The target is thiamine diphosphokinase from Aurantimonadaceae.

Target sequence: MSRFSILLAGHIAPTPALIAAVEGTRVIAADDGLRHAAELQVTPELWVGDFDSSPPRPAIELTSLPREPYPRDKAMTDGEIAIEAALTRGATGLLLVGALSGPRSDHAFAHLILALRYAARGVDVELFDGIERAWPLGPDRRAFDLAPGMQFSILKFSDLSGLTISGAKWPLDAVDLPFHSILTQSNEALGPIAVTVRQGTALLVAQADPKVR

Starting minibinder, 74 residues: MKLDDSTSEEEALDYLFDFAEEAEDSEEGQKKAIQFLDENKEYFEKNKRLKSYYNIAKIFFSEGEFKEFLELFR

In silico complex, binder last:
């Protein structure tokens, strides 16, 4: 198993939980995501950026590892380039850091879409900014080890069918929800939860346990 | 300028950013910033956080990109 952390330009809180999550992973920074590296106590093995449309910053090897060539496809975002570099380097799981929020809501939304696209390709994807964690959901029942009282929501990106949530204050059993419904907002864990989404695209977003933060 | 064990991490980073700021103003400032990094490599290698700042600064300073270094962290 080879887990990569992708440093993106959004907001983070360099909490002990985030530092621990990044520790021991291989790290690639995309553009301004490089600014997070020091506070997360890592040195990325690669720094990637857009070579065609802003002051150019070529991909730079930040360790002694050899630089690998990348596709010349200028339509890719820096985040896509970083993830594809990780996959070429053997990534089987991704931790997206600096993806959940930031000063630009359009960038945060694009990062969520990016996570969902790679999850749809079968890549194990998690997002963590130090306070909030998020995971793409799917048709296989999945357990999440949330502590009692932790807040979570299901963010929808389509109509959902067969949404099941157990172990929560407001459980659901195989419900269908239209995209515009806010029913799944602000639920609370009673301990570990399990979630299944038979059809549709969604993320689980949870607050970090304050005691571990 | 040479840092020692009595220099806190925050003091060392303050010096690093001060040198980068002065490097924007003159070629002599740029030489001093590079010299500060080179003289204090051992200090910055004492933990992973400082080492990461050192590695990033080394890349930017070697390219003459002192303003860009400052903007990255603002």
């Amino acid at each position: 198993m080879s887990r990569f952390s992708i440093l993106l330009a959004g907001h983070i809180a360099p909490t002990p939980a985030l530092i621990a999550a990044v520790e021991g992973t291989r790290v690639i920074a995309a553009d301004d995501g490089l600014r997070h590296a020091a506070e997360l106590q890592v040195t990325p093995e690669l720094w990637v950026g857009d070579f065609d449309s802003s002051p150019p910053r070529p991909a730079i090897e930040l360790t002694s590892l050899p630089r690998e060539p990348y596709p010349r496809d200028k339509a890719m975002t820096d985040g896509e380039i970083a993830i594809e570099a990780a996959l070429t380097r053997g990534a089987t799981g991704l931790l997206l850091v600096g993806a959940l929020s930031g000063p630009r809501s359009d960038h945060a939304f694009a990062h969520l879409i990016l996570a969902l696209r790679y999850a749809a390709r079968g890549v194990d994807v998690e997002l963590f900014d130090g306070i909030e964690r998020a995971w793409p959901l799917g048709p296989d029942r999945r357990a999440f080890d949330l502590a009692p009282g932790m807040q979570f929501s299901i963010l929808k990106f389509s109509d959902l069918s067969g949404l099941t949530i157990s172990g929560a204050k407001w459980p659901l059993d195989a419900v269908d929800l239209p995209f515009h419904s806010i029913l799944t907002q602000s639920n609370e864990a009673l301990g570990p939860i399990a979630v299944t989404v038979r059809q549709g695209t969604a993320l689980l977003v949870a607050q970090a346990d304050p005691k571990v933060r | 300028m040479k840092l020692d064990d009595s220099t806190s991490e925050e003091e060392a980073l303050d010096y690093l950013f001060d040198f980068a700021e002065e490097a924007e103003d003159s070629e002599e400032g740029q030489k001093k910033a590079i010299q500060f990094l080179d003289e204090n490599k051992e200090y910055f290698e004492k933990n992973k956080r400082l080492k990461s700042y050192y590695n990033i600064a080394k890349i930017f300073f070697s390219e003459g990109e002192f303003k860009e270094f400052l903007e990255l962290f603002r």

Every structure and outcome here is a computed prediction, not a laboratory measurement.

## Step 1: Positions 48 and 73

The model suggests that arginine in place of the binder's Lys48, with tyrosine in place of Phe73, leaves affinity about where it was. Arg48 still rests against target Gln41, adding a hydrogen bond to it and a salt bridge to target Glu23. Tyr73 meets target Arg35 as phenylalanine does. The extra polar contacts bring no evident benefit, and the starting design remains the current lead.

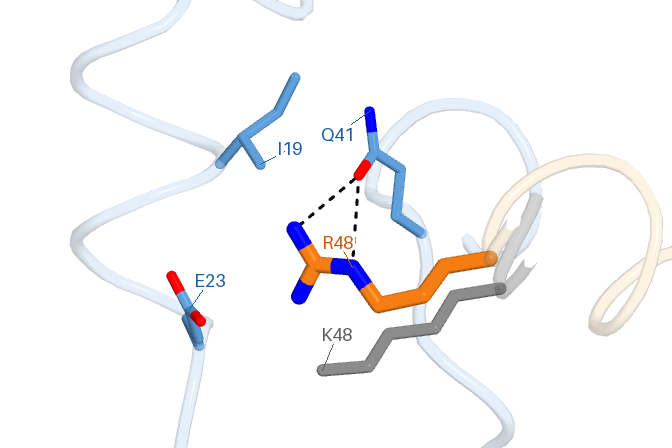
Arginine (orange) in place of Lys48 (gray), with target Ile19, Glu23 and Gln41 in blue. These views use one predicted model apiece and draw its polar contacts as dashes; the text goes by what most predictions agree on, which may be fewer bonds.

## Step 2: Position 49

Relative to the current lead, alanine in place of Arg49 makes the predicted interaction far weaker. Arg49 forms a salt bridge with target Glu39, whereas the alanine variant cannot be placed reliably on the target. A methyl group probably cannot replace the reach or charge of arginine. The mutation is dropped.

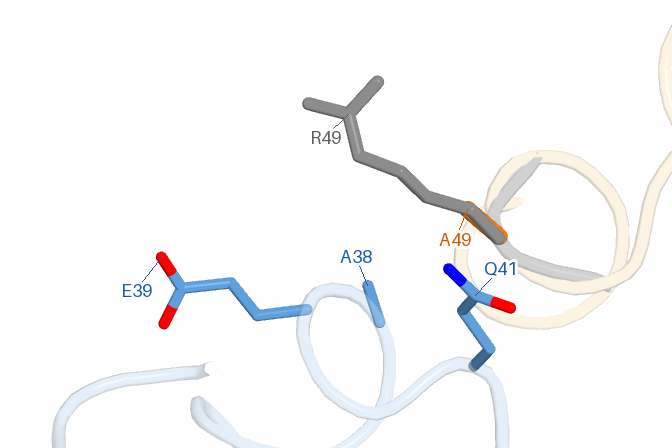
Alanine in place of Arg49, with target Ala38, Glu39 and Gln41.

## Step 3: Position 72

Isoleucine in place of Leu72 is expected to strengthen binding. Both isomers touch target Leu34 and Arg35, but isoleucine exchanges target Asp32 for Trp47, plausibly a better partner for a hydrocarbon side chain. Nearby, binder Glu68 gains a salt bridge to target Arg57, and binder Phe73 reaches target Leu34. This design becomes the current lead.

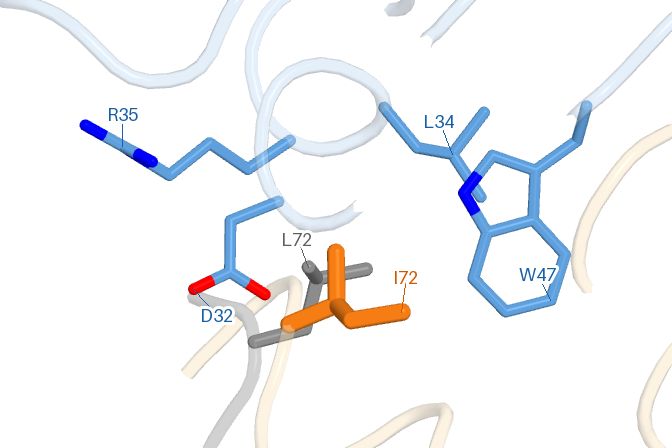
Isoleucine in place of Leu72, with target Asp32, Leu34, Arg35 and Trp47.

## Step 4: Positions 15, 52, 59 and 72

With leucine in place of Tyr15, valine in place of Ser52, glutamine in place of Ile59 and leucine in place of Ile72, the binder is predicted to bind far more loosely. Residue 52 trades hydrogen bonds for packing against target Ala37, Ala38 and Val42. Residue 59 moves from target Leu62 to Ile60, residue 72 loses target Trp47, and residue 15 stays off the interface. The binder shifts and loses other contacts too, so no single mutation can be blamed. None is kept.

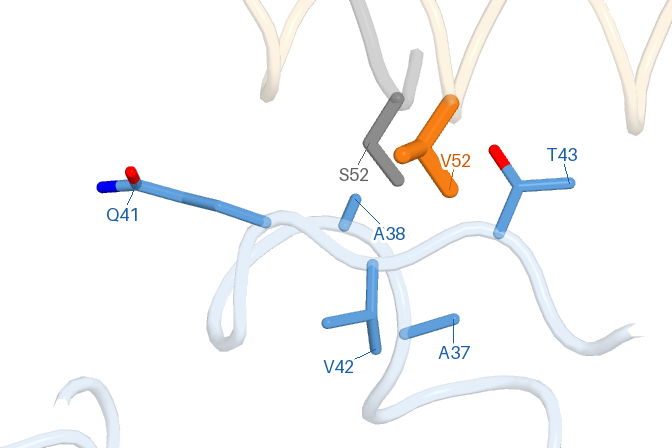
Valine in place of Ser52, with target Ala37, Ala38 and Val42.

## Step 5: Positions 48, 56, 63 and 73

When serine in place of Lys48, phenylalanine in place of Ile56, arginine in place of Glu63 and tryptophan in place of Phe73 are modeled, the complex is greatly destabilized. In the current lead, Lys48 and Glu63 pair with target Glu23 and Arg67, while Ile56 and Phe73 lie against target Leu34. Lost salt bridges or crowding by larger rings could be responsible, but the variant has no dependable docked structure to inspect. It is set aside.

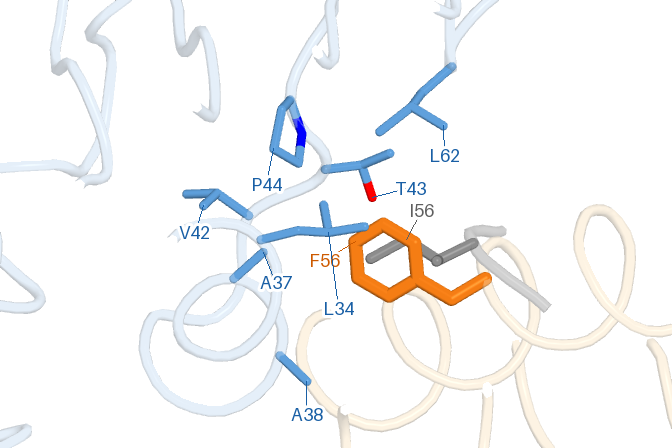
Phenylalanine in place of Ile56, with target Leu34, Ala37 and Ala38.

## Step 6: Positions 59 and 72

Predicted binding with leucine in place of Ile59 and tyrosine in place of Ile72 is far worse than that of the current lead. Ile59 touches target Leu62, and Ile72 nestles among target Leu34, Arg35 and Trp47. After the mutations, the binder's placement is uncertain. Tyrosine may be too bulky for that site, although its effect is not isolated. Both isoleucines stay.

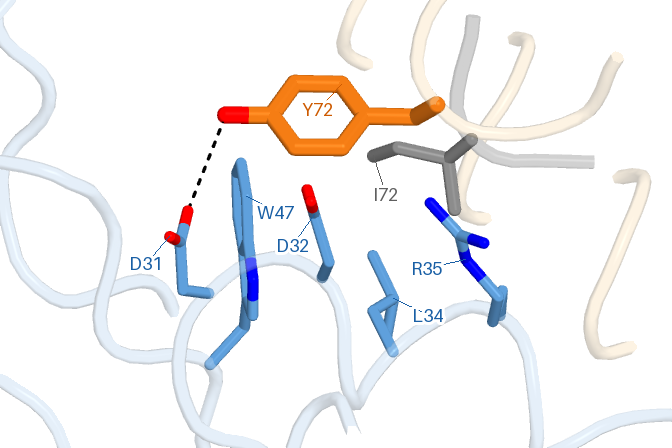
Tyrosine in place of Ile72, with target Leu34, Arg35 and Trp47.

## Step 7: Position 62

The model suggests that alanine in place of the binder's Ser62 leaves affinity essentially unchanged. Neither side chain makes lasting contact with the target from this part of helix 3, which is probably why the hydroxyl matters little. The current lead keeps serine.

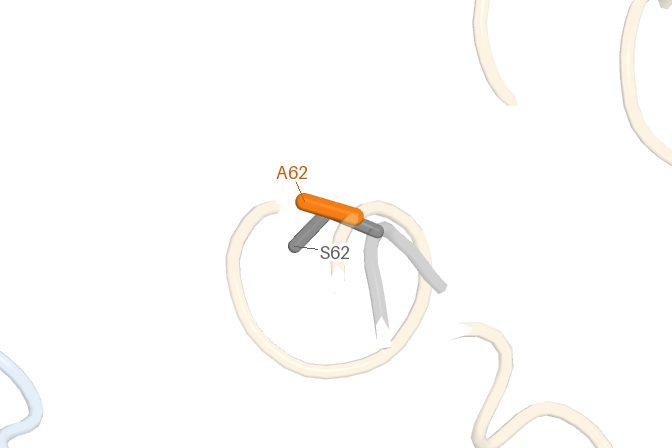
Alanine in place of Ser62, with no target residue near enough to draw.

## Step 8: Positions 52 and 68

Relative to the current lead, valine in place of Ser52 and glutamine in place of Glu68 make the predicted interaction stronger. Ser52 hydrogen-bonds to the backbone of target Ala38 and Val42, whereas valine fits against both residues as well as Ala37 and Gln41. Residue 68 gives up its salt bridge to target Arg57 and settles on Trp47, and binder Lys48 loses target Glu23. Broader packing appears to outweigh the lost polar bonds, and both mutations are carried forward.

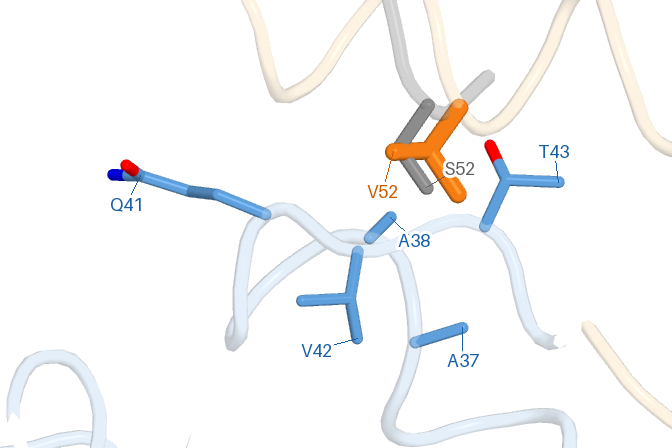
Valine in place of Ser52, with target Ala37, Ala38, Gln41 and Val42.

## Step 9: Positions 49, 52, 63 and 67

With asparagine in place of Arg49, alanine in place of both Val52 and Glu63, and arginine in place of Lys67, the binder is expected to hold far more loosely. Asn49 lacks the salt bridge to target Glu39 and only grazes Ala38 and Gln41. Ala52 retains just target Ala38, and binder Ile56 loses target Leu34. Since binder residues 63 and 67 make no steady contact, shortening 49 and 52 is the likelier cause. The current lead stands.

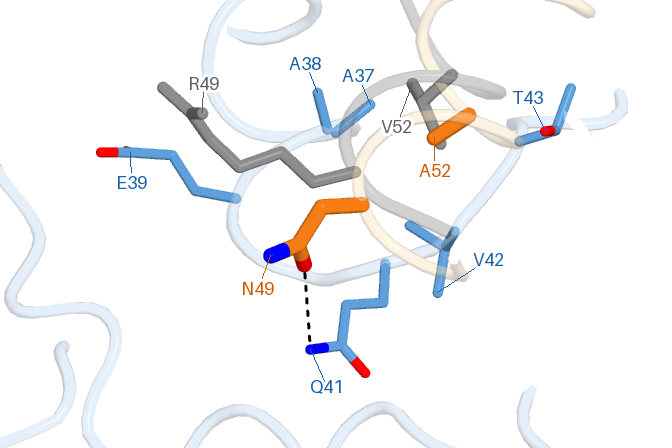
Alanine in place of Val52 and asparagine in place of Arg49, with target Ala38, Glu39 and Gln41.

## Step 10: Positions 34, 52, 55 and 67

When the binder is modeled with arginine in place of both Ile34 and Asn55, and serine in place of both Val52 and Lys67, the complex is destabilized. Ser52 bonds to the backbone of target Val42 but packs less widely than valine. Arg55 leans on target Thr43 without asparagine's hydrogen bond. Either loss could matter, while binder residues 34 and 67 remain off the interface. The mutations are discarded.

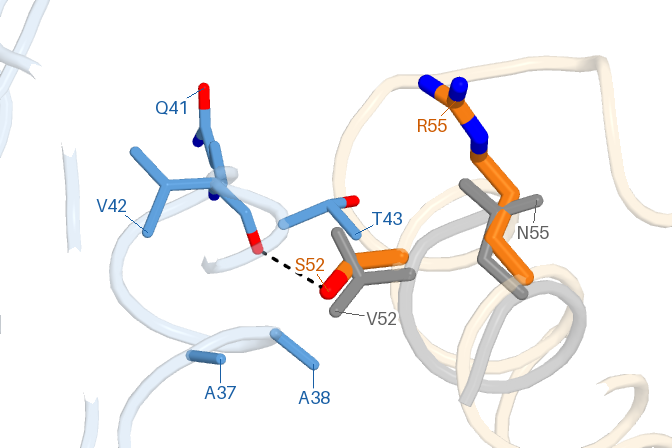
Serine in place of Val52 and arginine in place of Asn55, with target Ala38, Val42 and Thr43.

## Step 11: Position 52

Computed binding with serine in place of Val52 is worse than that of the current lead. Hydrogen bonds to the backbone of target Ala38 and Val42 return, as does the salt bridge from binder Lys48 to target Glu23, but packing at 52 shrinks to target Ala38 alone. This single mutation isolates valine's contribution and suggests that covering this largely nonpolar patch is worth more than bonding to it. Valine stays.

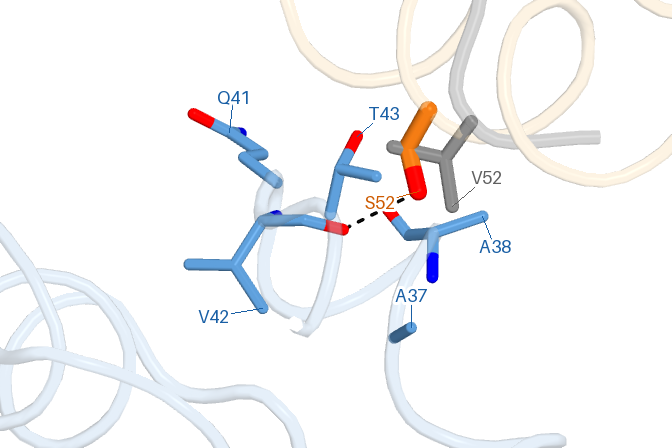
Serine in place of Val52, with target Ala37, Ala38, Gln41 and Val42.

## Step 12: Position 65

The model suggests that histidine in place of Glu65 leaves affinity about the same. Glu65, in a binder loop, has no steady partner in the current lead, while histidine reaches target Phe51. Meanwhile, binder Arg49 loses its salt bridge to target Glu39. The changes may cancel, or both may be minor. Histidine is not adopted.

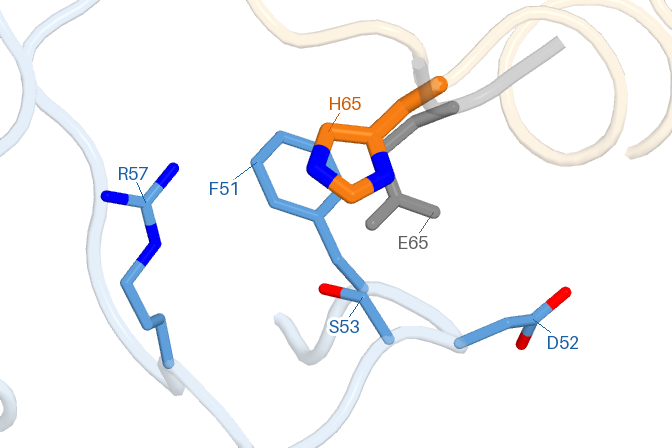
Histidine in place of Glu65, with target Phe51, Asp52, Ser53 and Arg57.

## Step 13: Positions 65 and 68

Relative to the current lead, proline in place of Glu65 and methionine in place of Gln68 make the modeled interaction weaker. Pro65 merely brushes target Trp47 and Ile60, while Met68 keeps target Trp47 and adds Phe51. Binder Arg49 again loses its salt bridge, but step 12 tolerates that loss, so the contacts do not clearly explain the result. Neither mutation is kept.

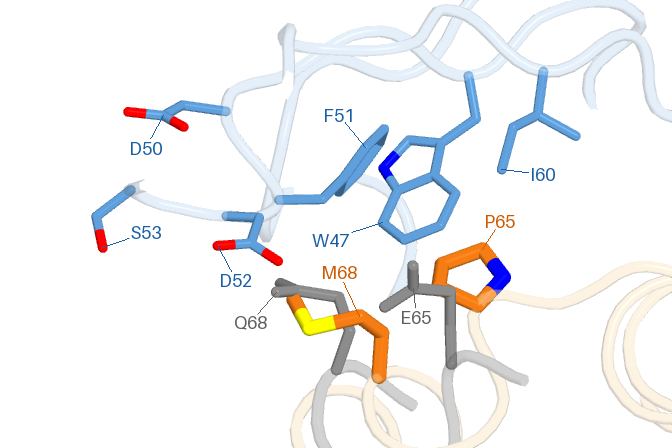
Methionine in place of Gln68 and proline in place of Glu65, with target Trp47, Phe51 and Ile60.

## Step 14: Positions 52, 62, 63 and 72

With serine in place of Val52, asparagine in place of Ser62, alanine in place of Glu63 and leucine in place of Ile72, the binder is predicted to bind much less tightly. Ser52 packs less broadly, binder residues 56 and 72 both lose target Leu34, and binder residues 62 and 63 remain without target partners. New polar bonds to target Glu23 and Glu39 do not compensate. Undoing two favorable mutations probably explains the decline, and the current lead is retained.

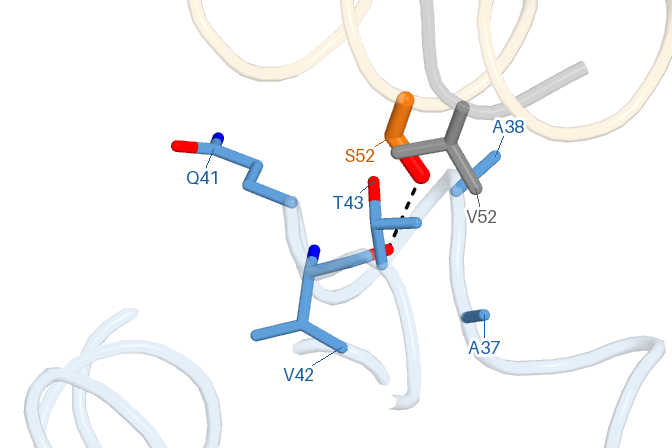
Serine in place of Val52, with target Ala38, Gln41 and Val42.

## Step 15: Positions 15, 59, 65 and 68

When phenylalanine in place of Tyr15, lysine in place of Ile59, glutamine in place of Glu65 and tryptophan in place of Gln68 are modeled, the complex is stabilized. Where Gln68 touches only target Trp47, the broad indole ring also covers Pro55, Arg57 and Pro58. Gln65 gains target Pro58 and Ile60, and Lys59 adds target Glu61 to the existing Leu62 contact. Phe15 stays off the interface.

Elsewhere, binder Phe60 reaches target Ile60, and binder Glu71 forms a salt bridge with target Arg57. The wider interface plausibly explains the gain, though no one mutation can be credited. All four enter the current lead.

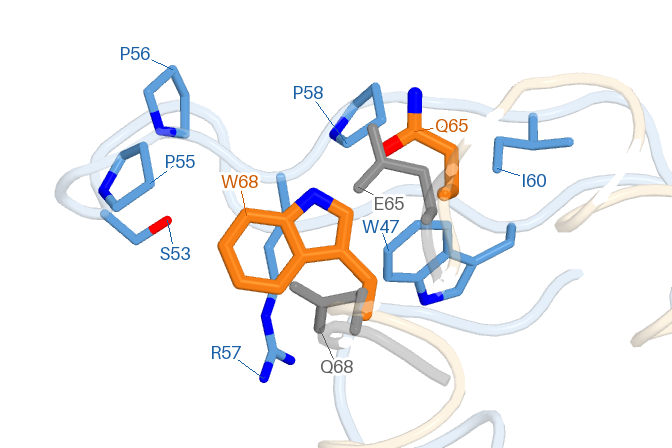
Tryptophan in place of Gln68 and glutamine in place of Glu65, with target Trp47, Pro55, Arg57, Pro58 and Ile60.

## Step 16: Position 59

Predicted binding with tyrosine in place of Lys59 is far worse than that of the current lead. Tyrosine keeps target Leu62 but exchanges Glu61 for Ile60. Binder Phe60 then loses target Ile60 and Leu62, and binder Gln65 loses target Pro58. The rigid ring seems to displace neighbors that flexible lysine accommodates, and lysine stays.

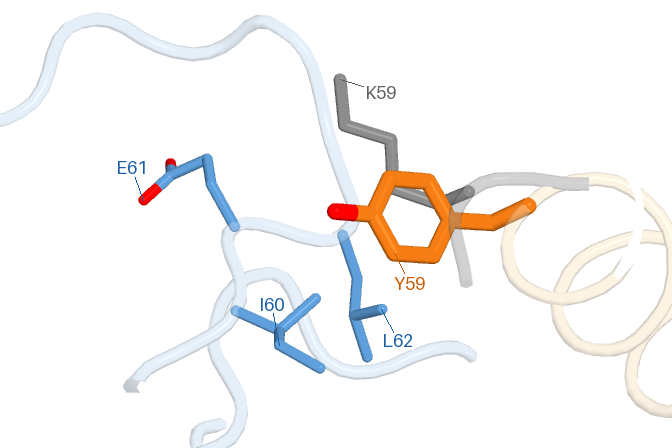
Tyrosine in place of Lys59, with target Ile60, Glu61 and Leu62.

## What the predictions favor

The best design comes from step 15. It differs from the start by Phe15, Val52, Lys59, Gln65, Trp68 and Ile72, has a confidently modeled interface, and is predicted to bind far better.

Final sequence: MKLDDSTSEEEALDFLFDFAEEAEDSEEGQKKAIQFLDENKEYFEKNKRLKVYYNIAKKFFSEGQFKWFLEIFR

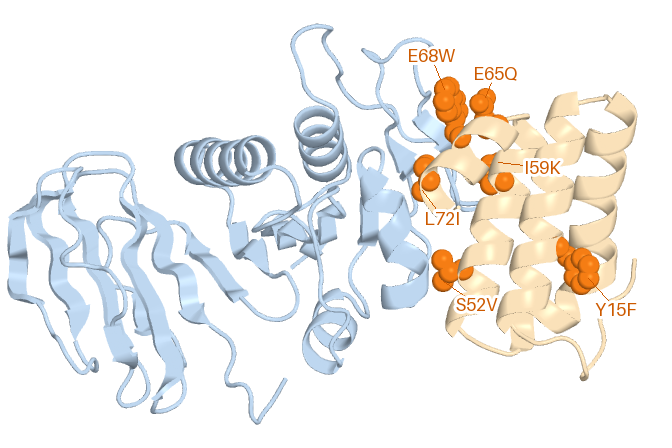
The final complex, with the target pale blue, the binder pale orange and the changed side chains as orange spheres.

The predictions favor broad packing from binder helices 3 and 4, with Ile56, Phe60, Ile72 and Phe73 gathered around target Leu34. The clearest preferences are for branched nonpolar side chains: valine over serine at 52, against target Ala37, Ala38 and Val42, and isoleucine over leucine at 72, beside target Trp47. Arginine is favored at 49, although the final model shows it resting on target Ala38 without its salt bridge. Binder Asn55 supplies a hydrogen bond to target Thr43. Lys59, Gln65 and Trp68 extend coverage along the target from Pro55 to Leu62, but are supported only as a group.

The predictions argue against shortening residue 49 or placing tyrosine at 59. Larger rings at 56, 72 and 73 are also suspect, though that evidence comes from combined mutations and tyrosine is tolerated at 73. On this surface, extra hydrogen bonds and salt bridges are not predicted to make up for lost nonpolar packing.